Biochemist: What is the target, and where does the binder sit on it?

Structural biologist: It is HPr from a gammaproteobacterium, the small phosphocarrier protein of the bacterial phosphotransferase system. The site spans two helical stretches and nearby loops, with exposed leucines and methionines beside polar and charged residues. Every effect I describe comes from comparing predicted models of the complex, so structures and outcomes alike are computed rather than measured.

Biochemist: The HPr sequence is MSEPMVIRHCCKIVNNHGLHTRSAAAIVELAKRFQCSIVLSSDKGESDATDMLRLMLLEASIDKEICIEASGEGAKEAVIAMTELIETGFGE

Our starting design, a helical minibinder of 91 residues, is SSSEIAELKKEVLKRLLKASFYLVRLFERMPPEDVDKLDDRFKKLIKAYAGAKTEEELKKLLEEIDDLLEIIEELYEKVVAKKEKKKKKKG

Here is the predicted structure of the unmutated complex.
Amino acid sequence: MSEPMVIRHCCKIVNNHGLHTRSAAAIVELAKRFQCSIVLSSDKGESDATDMLRLMLLEASIDKEICIEASGEGAKEAVIAMTELIETGFGE
Amino acid sequence: SSSEIAELKKEVLKRLLKASFYLVRLFERMPPEDVDKLDDRFKKLIKAYAGAKTEEELKKLLEEIDDLLEIIEELYEKVVAKKEKKKKKKG
């Protein structure tokens, strides 16, 4: 049995502040709504979507690429939701 | 020494997590523009923490995060007190 099925999508940061405390908190709160594993990554590293401080270390500023990987139950929905959050600039 | 550095890293991390807790709640309860400067300081401290290698750097960080926490905690107390007054008047 092949394991795991990972749903991956990359998108760009569009808000001026990028990934900071407010936007990282929005990611954490969204991730808590899903039962699946969600990892965000940038050219600086990767972070579980529930790890607020490590998310901020991704140093994802405007125009930087950030990739979302999810696996488990609801992974596709999680990637879609996370992509939407990022592409709308975290509501900023 | 390396055990002193590890202990200092643990202490700084503990304070960074505490600061994140309060900042999230401030963003929930205040206009974002009133929290942004504190958030900018916090972001810089996280970056400095990730790069800190020496006891001296970590001791400086501890001092800086404690200064920030004092401001954040005082502001949080004011915001909570204001919300409690509204509850008492309505309830």
């Amino acid at each position: 049995m092949s394991e795991p099925m990972v749903i991956r999508h990359c998108c760009k940061i569009v808000n001026n502040h990028g990934l900071h405390t407010r936007s990282a908190a929005a990611i954490v709160e969204l991730a808590k709504r899903f039962q699946c594993s969600i990892v965000l990554s940038s050219d600086k590293g990767e972070s579980d979507a529930t790890d607020m401080l490590r998310l901020m270390l991704l140093e994802a500023s405007i125009d930087k690429e950030i990739c979302i990987e999810a696996s488990g139950e609801g992974a596709k929905e999680a990637v879609i939701a996370m992509t939407e959050l990022i592409e709308t600039g975290f509501g900023e | 020494s390396s055990s002193e550095i590890a202990e200092l890293k643990k202490e700084v991390l503990k304070r960074l997590l505490k600061a994140s807790f309060y900042l999230v709640r401030l963003f929930e309860r205040m206009p974002p523009e009133d929290v942004d400067k504190l958030d900018d300081r916090f972001k810089k401290l996280i970056k400095a923490y990730a790069g800190a290698k020496t006891e001296e750097e970590l001791k400086k960080l501890l001092e800086e995060i404690d200064d920030l926490l004092e401001i954040i905690e005082e502001l949080y107390e004011k915001v909570v007190a204001k919300k409690e007054k509204k509850k008492k008047k309505k309830g």

How do they meet?

Structural biologist: On the binder's first helix, L16 and L17 rest against the target's L53, S20 against its M52 and F27 against its R22. On the second helix, F42, K43, I46 and A50 together cover the target's L53, M56 and L57. The binder's D39 hydrogen-bonds to the target's H20 and T21, and its K47 forms a salt bridge with the target's E59. This design is the current lead, and each mutant is made from the current lead and compared with it.

Biochemist: What does D39N do, in the binder's second helix?

Structural biologist: The modelled interface deteriorates. Aspartate hydrogen-bonds to the target's H20 and to both the side chain and backbone of T21, whereas the mutant has no reliable placement. Asparagine is nearly the same size but neutral, which suggests that this site prefers a charged hydrogen-bond acceptor.

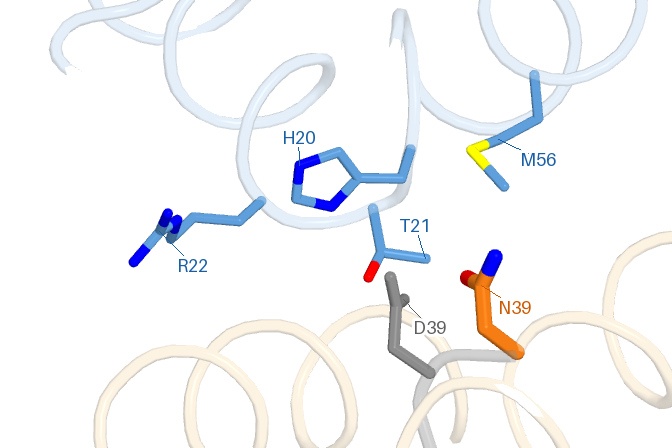
D39N near the target's H20, T21, R22 and M56, with the old side chain gray, the new one orange and target residues blue. Here and below, any dashes link polar atoms that lie close in one sampled model; only those that persist from model to model count as bonds in the text.

Biochemist: And F42L, a turn further along?

Structural biologist: That makes the modelled interface deteriorate too. The phenylalanine lies against the target's L53 and M56, and with leucine the complex becomes too uncertain to read contacts from. Both residues are hydrophobic, so the reach and broad face of the ring probably matter.

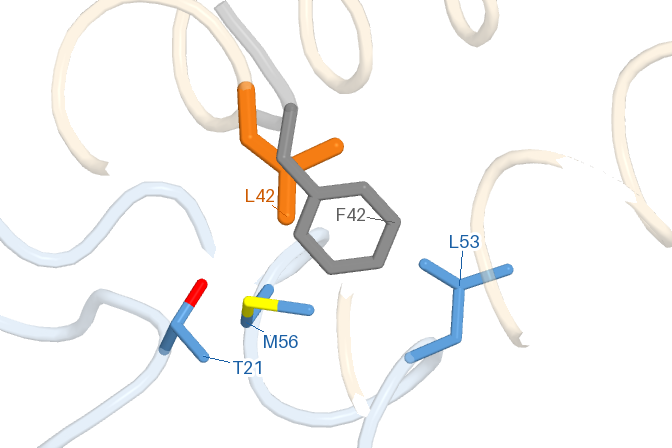
F42L with the target's T21, L53 and M56.

Biochemist: What about I46L?

Structural biologist: The modelled interface improves, and this mutant becomes the current lead. Leucine touches the target's L53, M56 and L57 just as isoleucine does, so the contacts alone don't explain the gain. Leucine branches further from the backbone and is more comfortable in a helix, which may let it settle better on this nonpolar patch.

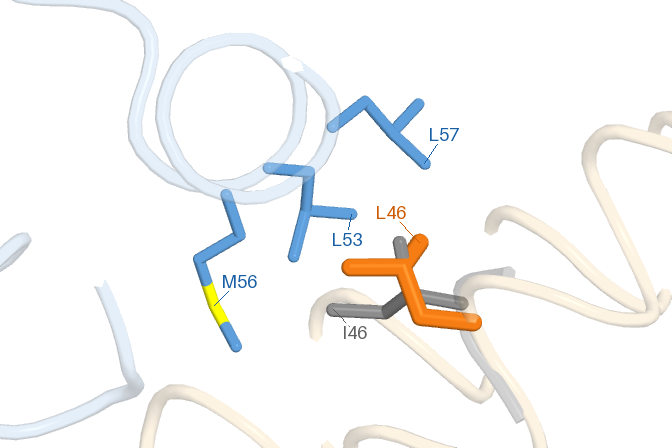
I46L with the target's L53, M56 and L57.

Biochemist: How do L23R and K47N fare together?

Structural biologist: The modelled interface deteriorates sharply. In the current lead, L23 only grazes the target's T21 and K47 only grazes its E59, and the mutant finds no dependable pose. Arginine brings bulk and charge to the first helix, while asparagine removes a positive charge near a glutamate. Either could be responsible.

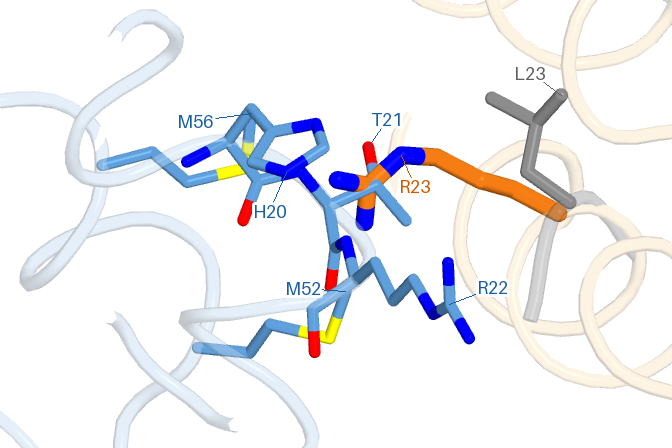
L23R, laid onto the earlier design's pose, with the target's H20, T21, R22, M52 and M56.

Biochemist: Back at position 39, what happens with D39Q?

Structural biologist: There is a large deterioration in the modelled interface. Glutamine still hydrogen-bonds to the target's H20 and T21, and also leans on T21, so missing partners are not the explanation. Like asparagine it lacks the negative charge, and its extra length may add strain.

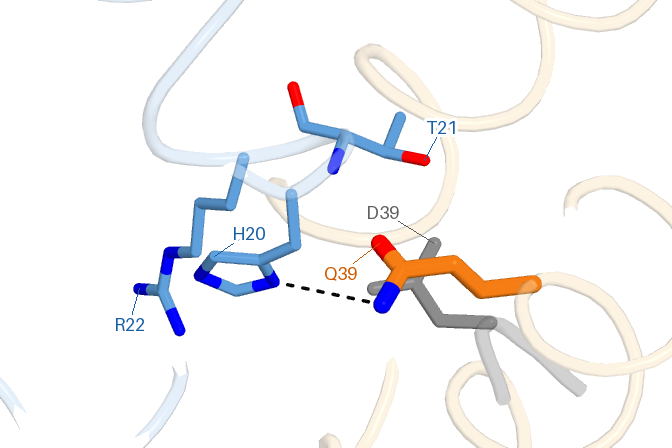
D39Q with the target's H20, T21 and R22.

Biochemist: What does V24A do in the first helix?

Structural biologist: The modelled interface deteriorates a great deal. Valine nestles against the target's A25 and M52, while alanine only brushes those residues and T21. The binder's L23 comes into contact with T21, without making up the loss. I infer that valine's methyl groups fill a space that alanine leaves open.

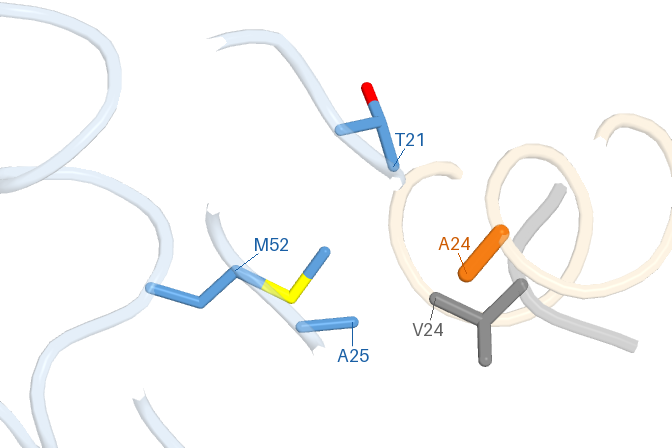
V24A with the target's T21, A25 and M52.

Biochemist: And L46Q?

Structural biologist: With glutamine, the modelled interface deteriorates severely. Leucine sits on the target's L53, M56 and L57, and the mutant cannot be placed with confidence. Those side chains offer an amide no good hydrogen-bonding partner, so burying one there is probably costly. Leucine stays.

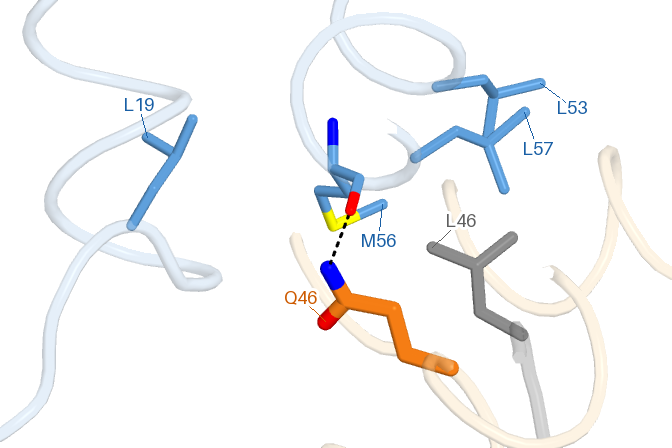
L46Q with the target's L19, L53, M56 and L57.

Biochemist: How does L16Y turn out?

Structural biologist: The result is a steep deterioration of the modelled interface. L16 makes only glancing contact with the target's L53 in the current lead, yet the tyrosine mutant has no trustworthy pose. Such a light contact explains little, though a large, rigid ring might crowd the target or disturb the binder's own helices.

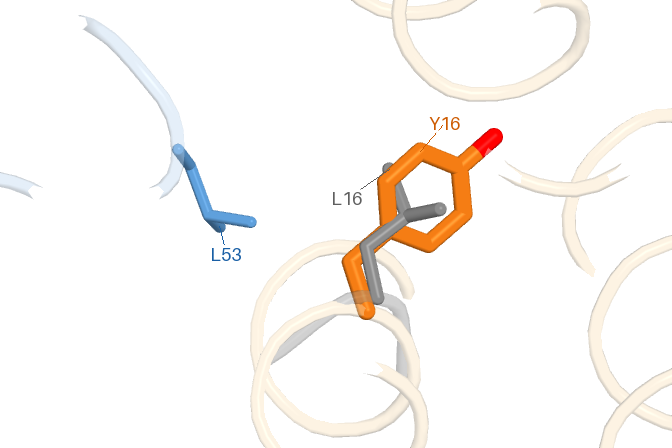
L16Y with the target's L53.

Biochemist: What about F27E, further along that helix?

Structural biologist: The modelled interface deteriorates heavily. Phenylalanine lies against the target's T21 and R22, and glutamate hardly reaches either. An acid beside an arginine sounds attractive, but no salt bridge appears. Arginine also has a hydrocarbon stem and a flat head, which an aromatic ring probably covers better.

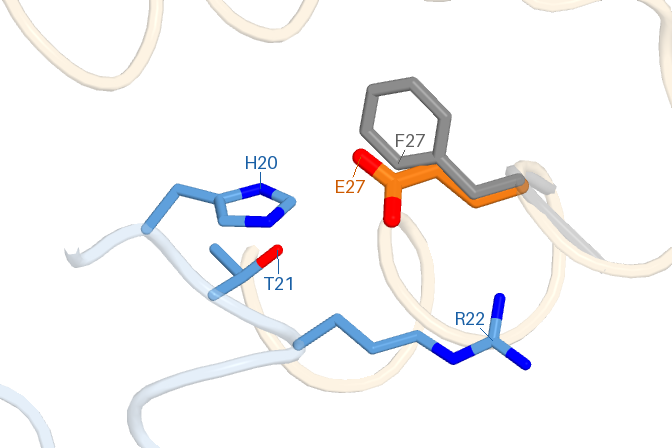
F27E, with the old binder laid onto the new pose, beside the target's H20, T21 and R22.

Biochemist: And F27M at the same position?

Structural biologist: The modelled interface deteriorates, though less than with glutamate. Methionine keeps the contacts with the target's T21 and R22, and the binder's D36 gains a hydrogen bond to the target's H17. The ordering suggests that nonpolar bulk does part of the job and a flat ring does it best.

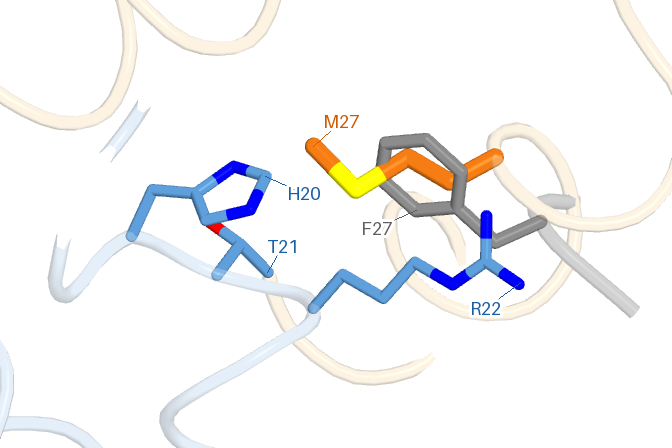
F27M with the target's H20, T21 and R22.

Biochemist: What comes of V24H?

Structural biologist: A large deterioration of the modelled interface. Valine's contacts with the target's A25 and M52 give way to an uncertain pose. Histidine is bigger and more polar, and alanine is smaller, so this spot seems to need a compact hydrophobic group of about valine's size.

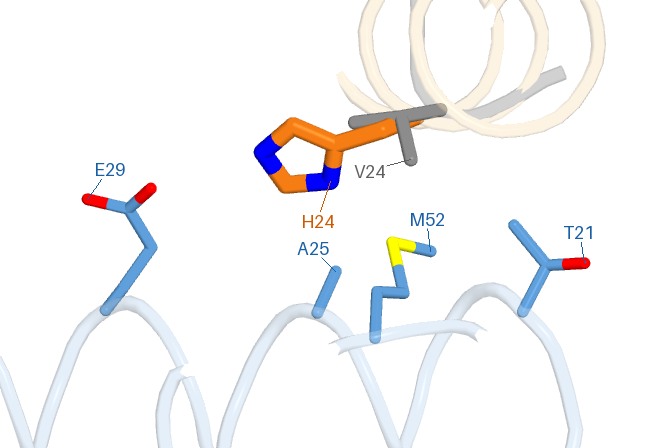
V24H with the target's T21, A25, E29 and M52.

Biochemist: How about P32A with K47P, both in the second helix?

Structural biologist: Together they make the modelled interface deteriorate drastically. Position 32 skims the target's R22 as either proline or alanine. At 47, lysine's faint contact with the target's E59 is replaced by proline against L57. Proline within a helix breaks a backbone hydrogen bond, so I suspect K47P, but neither mutation is tested alone.

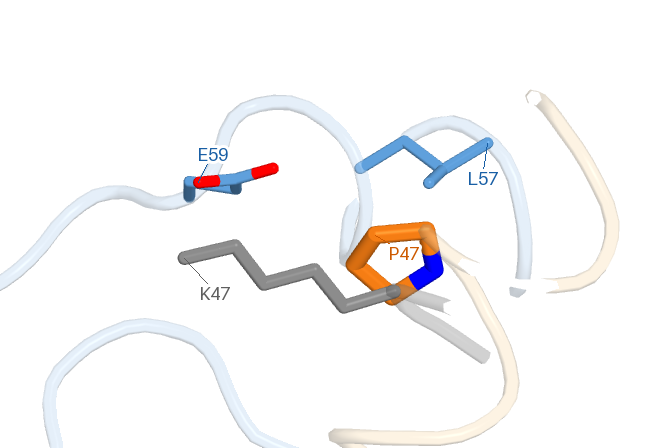
K47P with the target's L57 and E59.

Biochemist: And P32E with D36M?

Structural biologist: This pair improves the modelled interface, and both mutations join I46L in the current lead. P32 scarcely meets the target's R22, whereas E32 forms a salt bridge with it, despite lying near the like charge of the target's E92. D36 only brushes the target's H17, whereas M36 lies against H17 and H20. The binder's F27 also shifts from the target's T21 to H20, while L23 and V24 settle against T21. Charge pairing and nonpolar cover for the histidine rings could both help, and I cannot divide the credit.

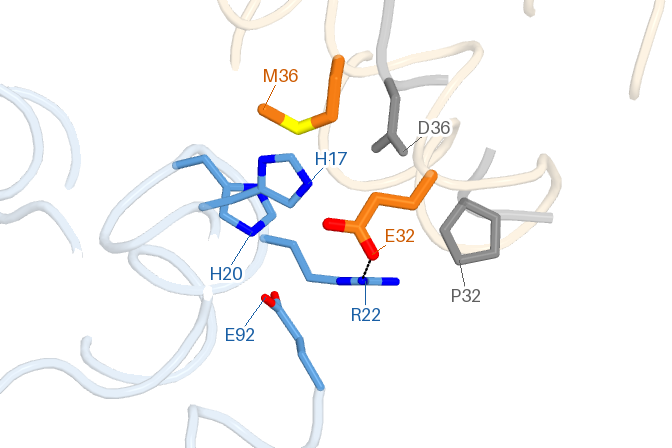
P32E and D36M with the target's H17, H20, R22 and E92.

Biochemist: What does V24A do in this background?

Structural biologist: Here too the modelled interface deteriorates. Valine touches the target's T21 and A25. Alanine stays against T21 and makes a backbone hydrogen bond to it, but loses A25. That bond apparently cannot replace the nonpolar contact.

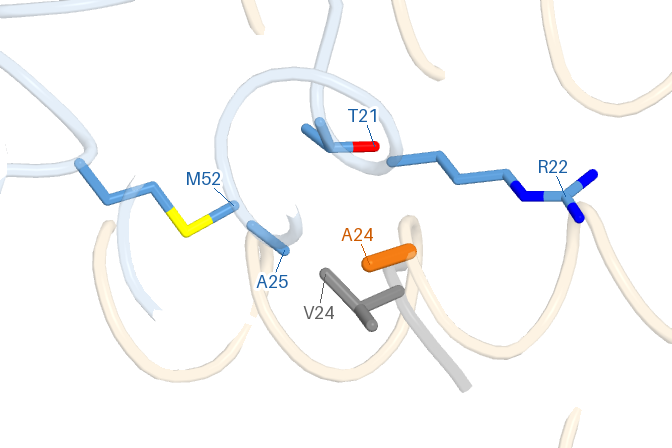
V24A with the target's T21, R22, A25 and M52.

Biochemist: What about A50L in the second helix?

Structural biologist: The modelled interface deteriorates by a wide margin. Leucine touches the target's L57, as alanine does, but the binder's K43 loses its contact with the target's M56. The larger side chain may act as a wedge, holding the helix away from the surface.

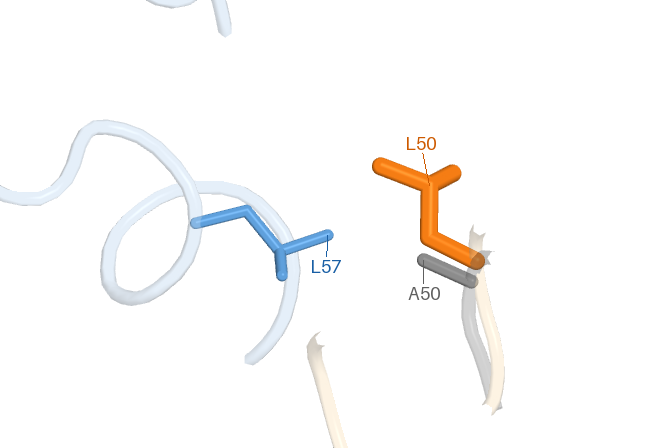
A50L with the target's L57.

Biochemist: And K43F?

Structural biologist: We get an improvement in the modelled interface, so K43F is carried into the current lead. Lysine rests on the target's M56, while phenylalanine reaches both M56 and E59. The binder's D39 regains a hydrogen bond to the target's H20, although it loses the one to the T21 backbone, and V24 and F42 ease away from T21. Aromatic rings pair well with methionine, so phenylalanine probably covers M56 better than a flexible, charged chain does.

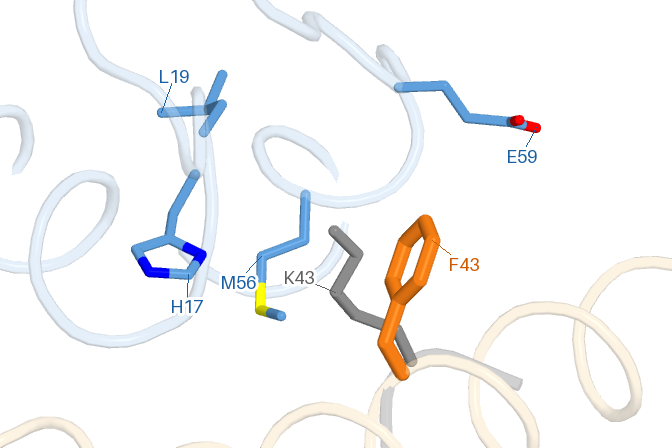
K43F with the target's H17, L19, M56 and E59.

Biochemist: With F43 in place, how does V24A fare?

Structural biologist: Once more the modelled interface deteriorates. Valine's contacts with the target's A25 and M52 dwindle to light touches on those residues and T21, and the binder's D39 loses its hydrogen bond to the target's H20. The preference for valine holds across different backgrounds, which supports the idea that it fills a space.

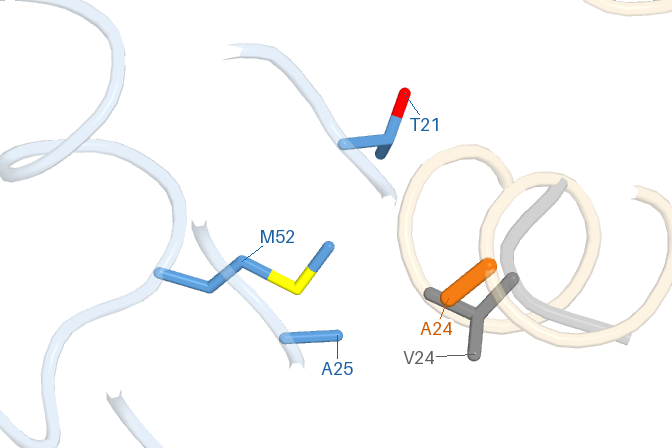
V24A with the target's T21, A25 and M52.

Biochemist: What about S20A in the first helix?

Structural biologist: The modelled interface is essentially unchanged, and the current lead keeps serine. Either side chain lies against the target's M52, so the hydroxyl seems dispensable. The binder's V24 gains contact with the target's T21, while D39 loses its hydrogen bond to H20. Those shifts may cancel, or simply matter little.

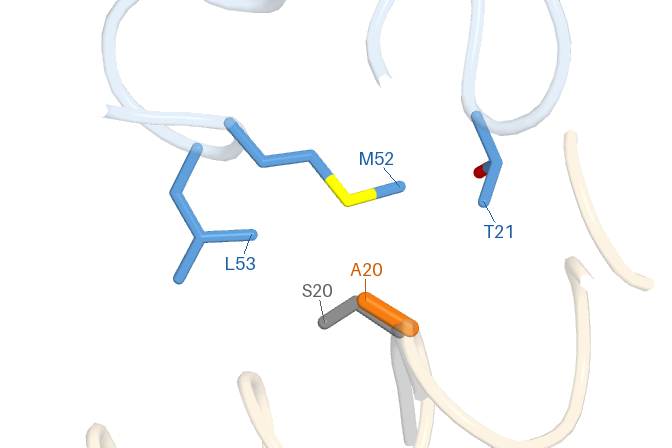
S20A with the target's T21, M52 and L53.

Biochemist: And D39N combined with D66T?

Structural biologist: For this mutant the modelled interface deteriorates. Aspartate hydrogen-bonds to the target's H20 and T21, while asparagine bonds to the side chain and backbone of T21 but misses H20. Position 66, in the third helix, has no lasting target contact with either residue. The result fits the earlier loss with D39N alone, although D66T could contribute through the binder's fold.

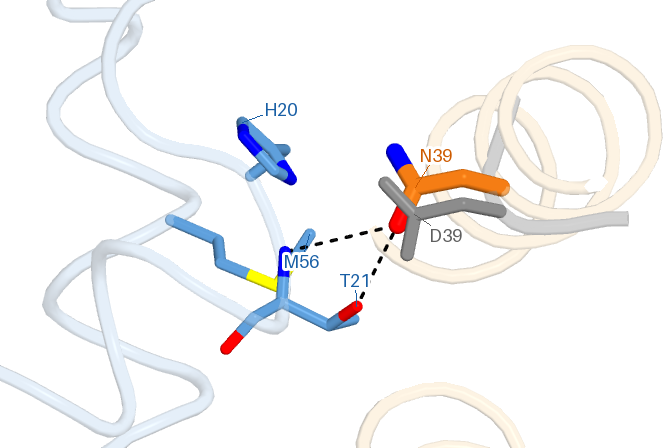
D39N with the target's H20, T21 and M56.

Biochemist: Which design comes out best overall?

Structural biologist: The one carrying P32E, D36M, K43F and I46L. Its modelled interface improves greatly on the starting design's and is predicted with confidence, though whether it really binds is unknown.

Its sequence is SSSEIAELKKEVLKRLLKASFYLVRLFERMPEEDVMKLDDRFFKLLKAYAGAKTEEELKKLLEEIDDLLEIIEELYEKVVAKKEKKKKKKG

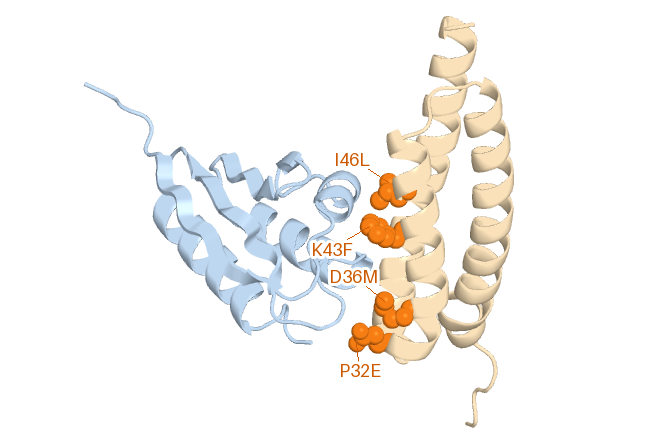
The whole final complex, with the target pale blue, the binder pale orange and the side chains that differ from the start as orange spheres.

Biochemist: So what does this target want from a binder?

Structural biologist: The predictions favor closely fitted nonpolar cover over the target's L53, M56 and L57. On the binder, that means phenylalanine at 42 and 43, leucine at 46 and a small alanine at 50, with L17 also against L53. The target's A25 and M52 suit valine at binder position 24, and M52 accepts either serine or alanine at 20.

At the polar end, they favor aspartate at binder position 39 for the target's H20 and T21, and an aromatic ring at 27 against H20 and R22. Glutamate at 32 and methionine at 36 are favored as a pair: in the final model, E32 forms a salt bridge with the target's R22 and hydrogen-bonds to H17, while M36 rests on H17. The binder's K47 pairs with the target's E59, although its contribution is never isolated.

The changes to avoid, going by the predictions, are neutral amides at binder position 39, a polar group at 46, loss of the ring at 27 or 42, extra bulk at 16 or 50, and shrinking or enlarging V24. Arginine at 23 and asparagine or proline at 47 are also suspect, but they appear only in double mutants.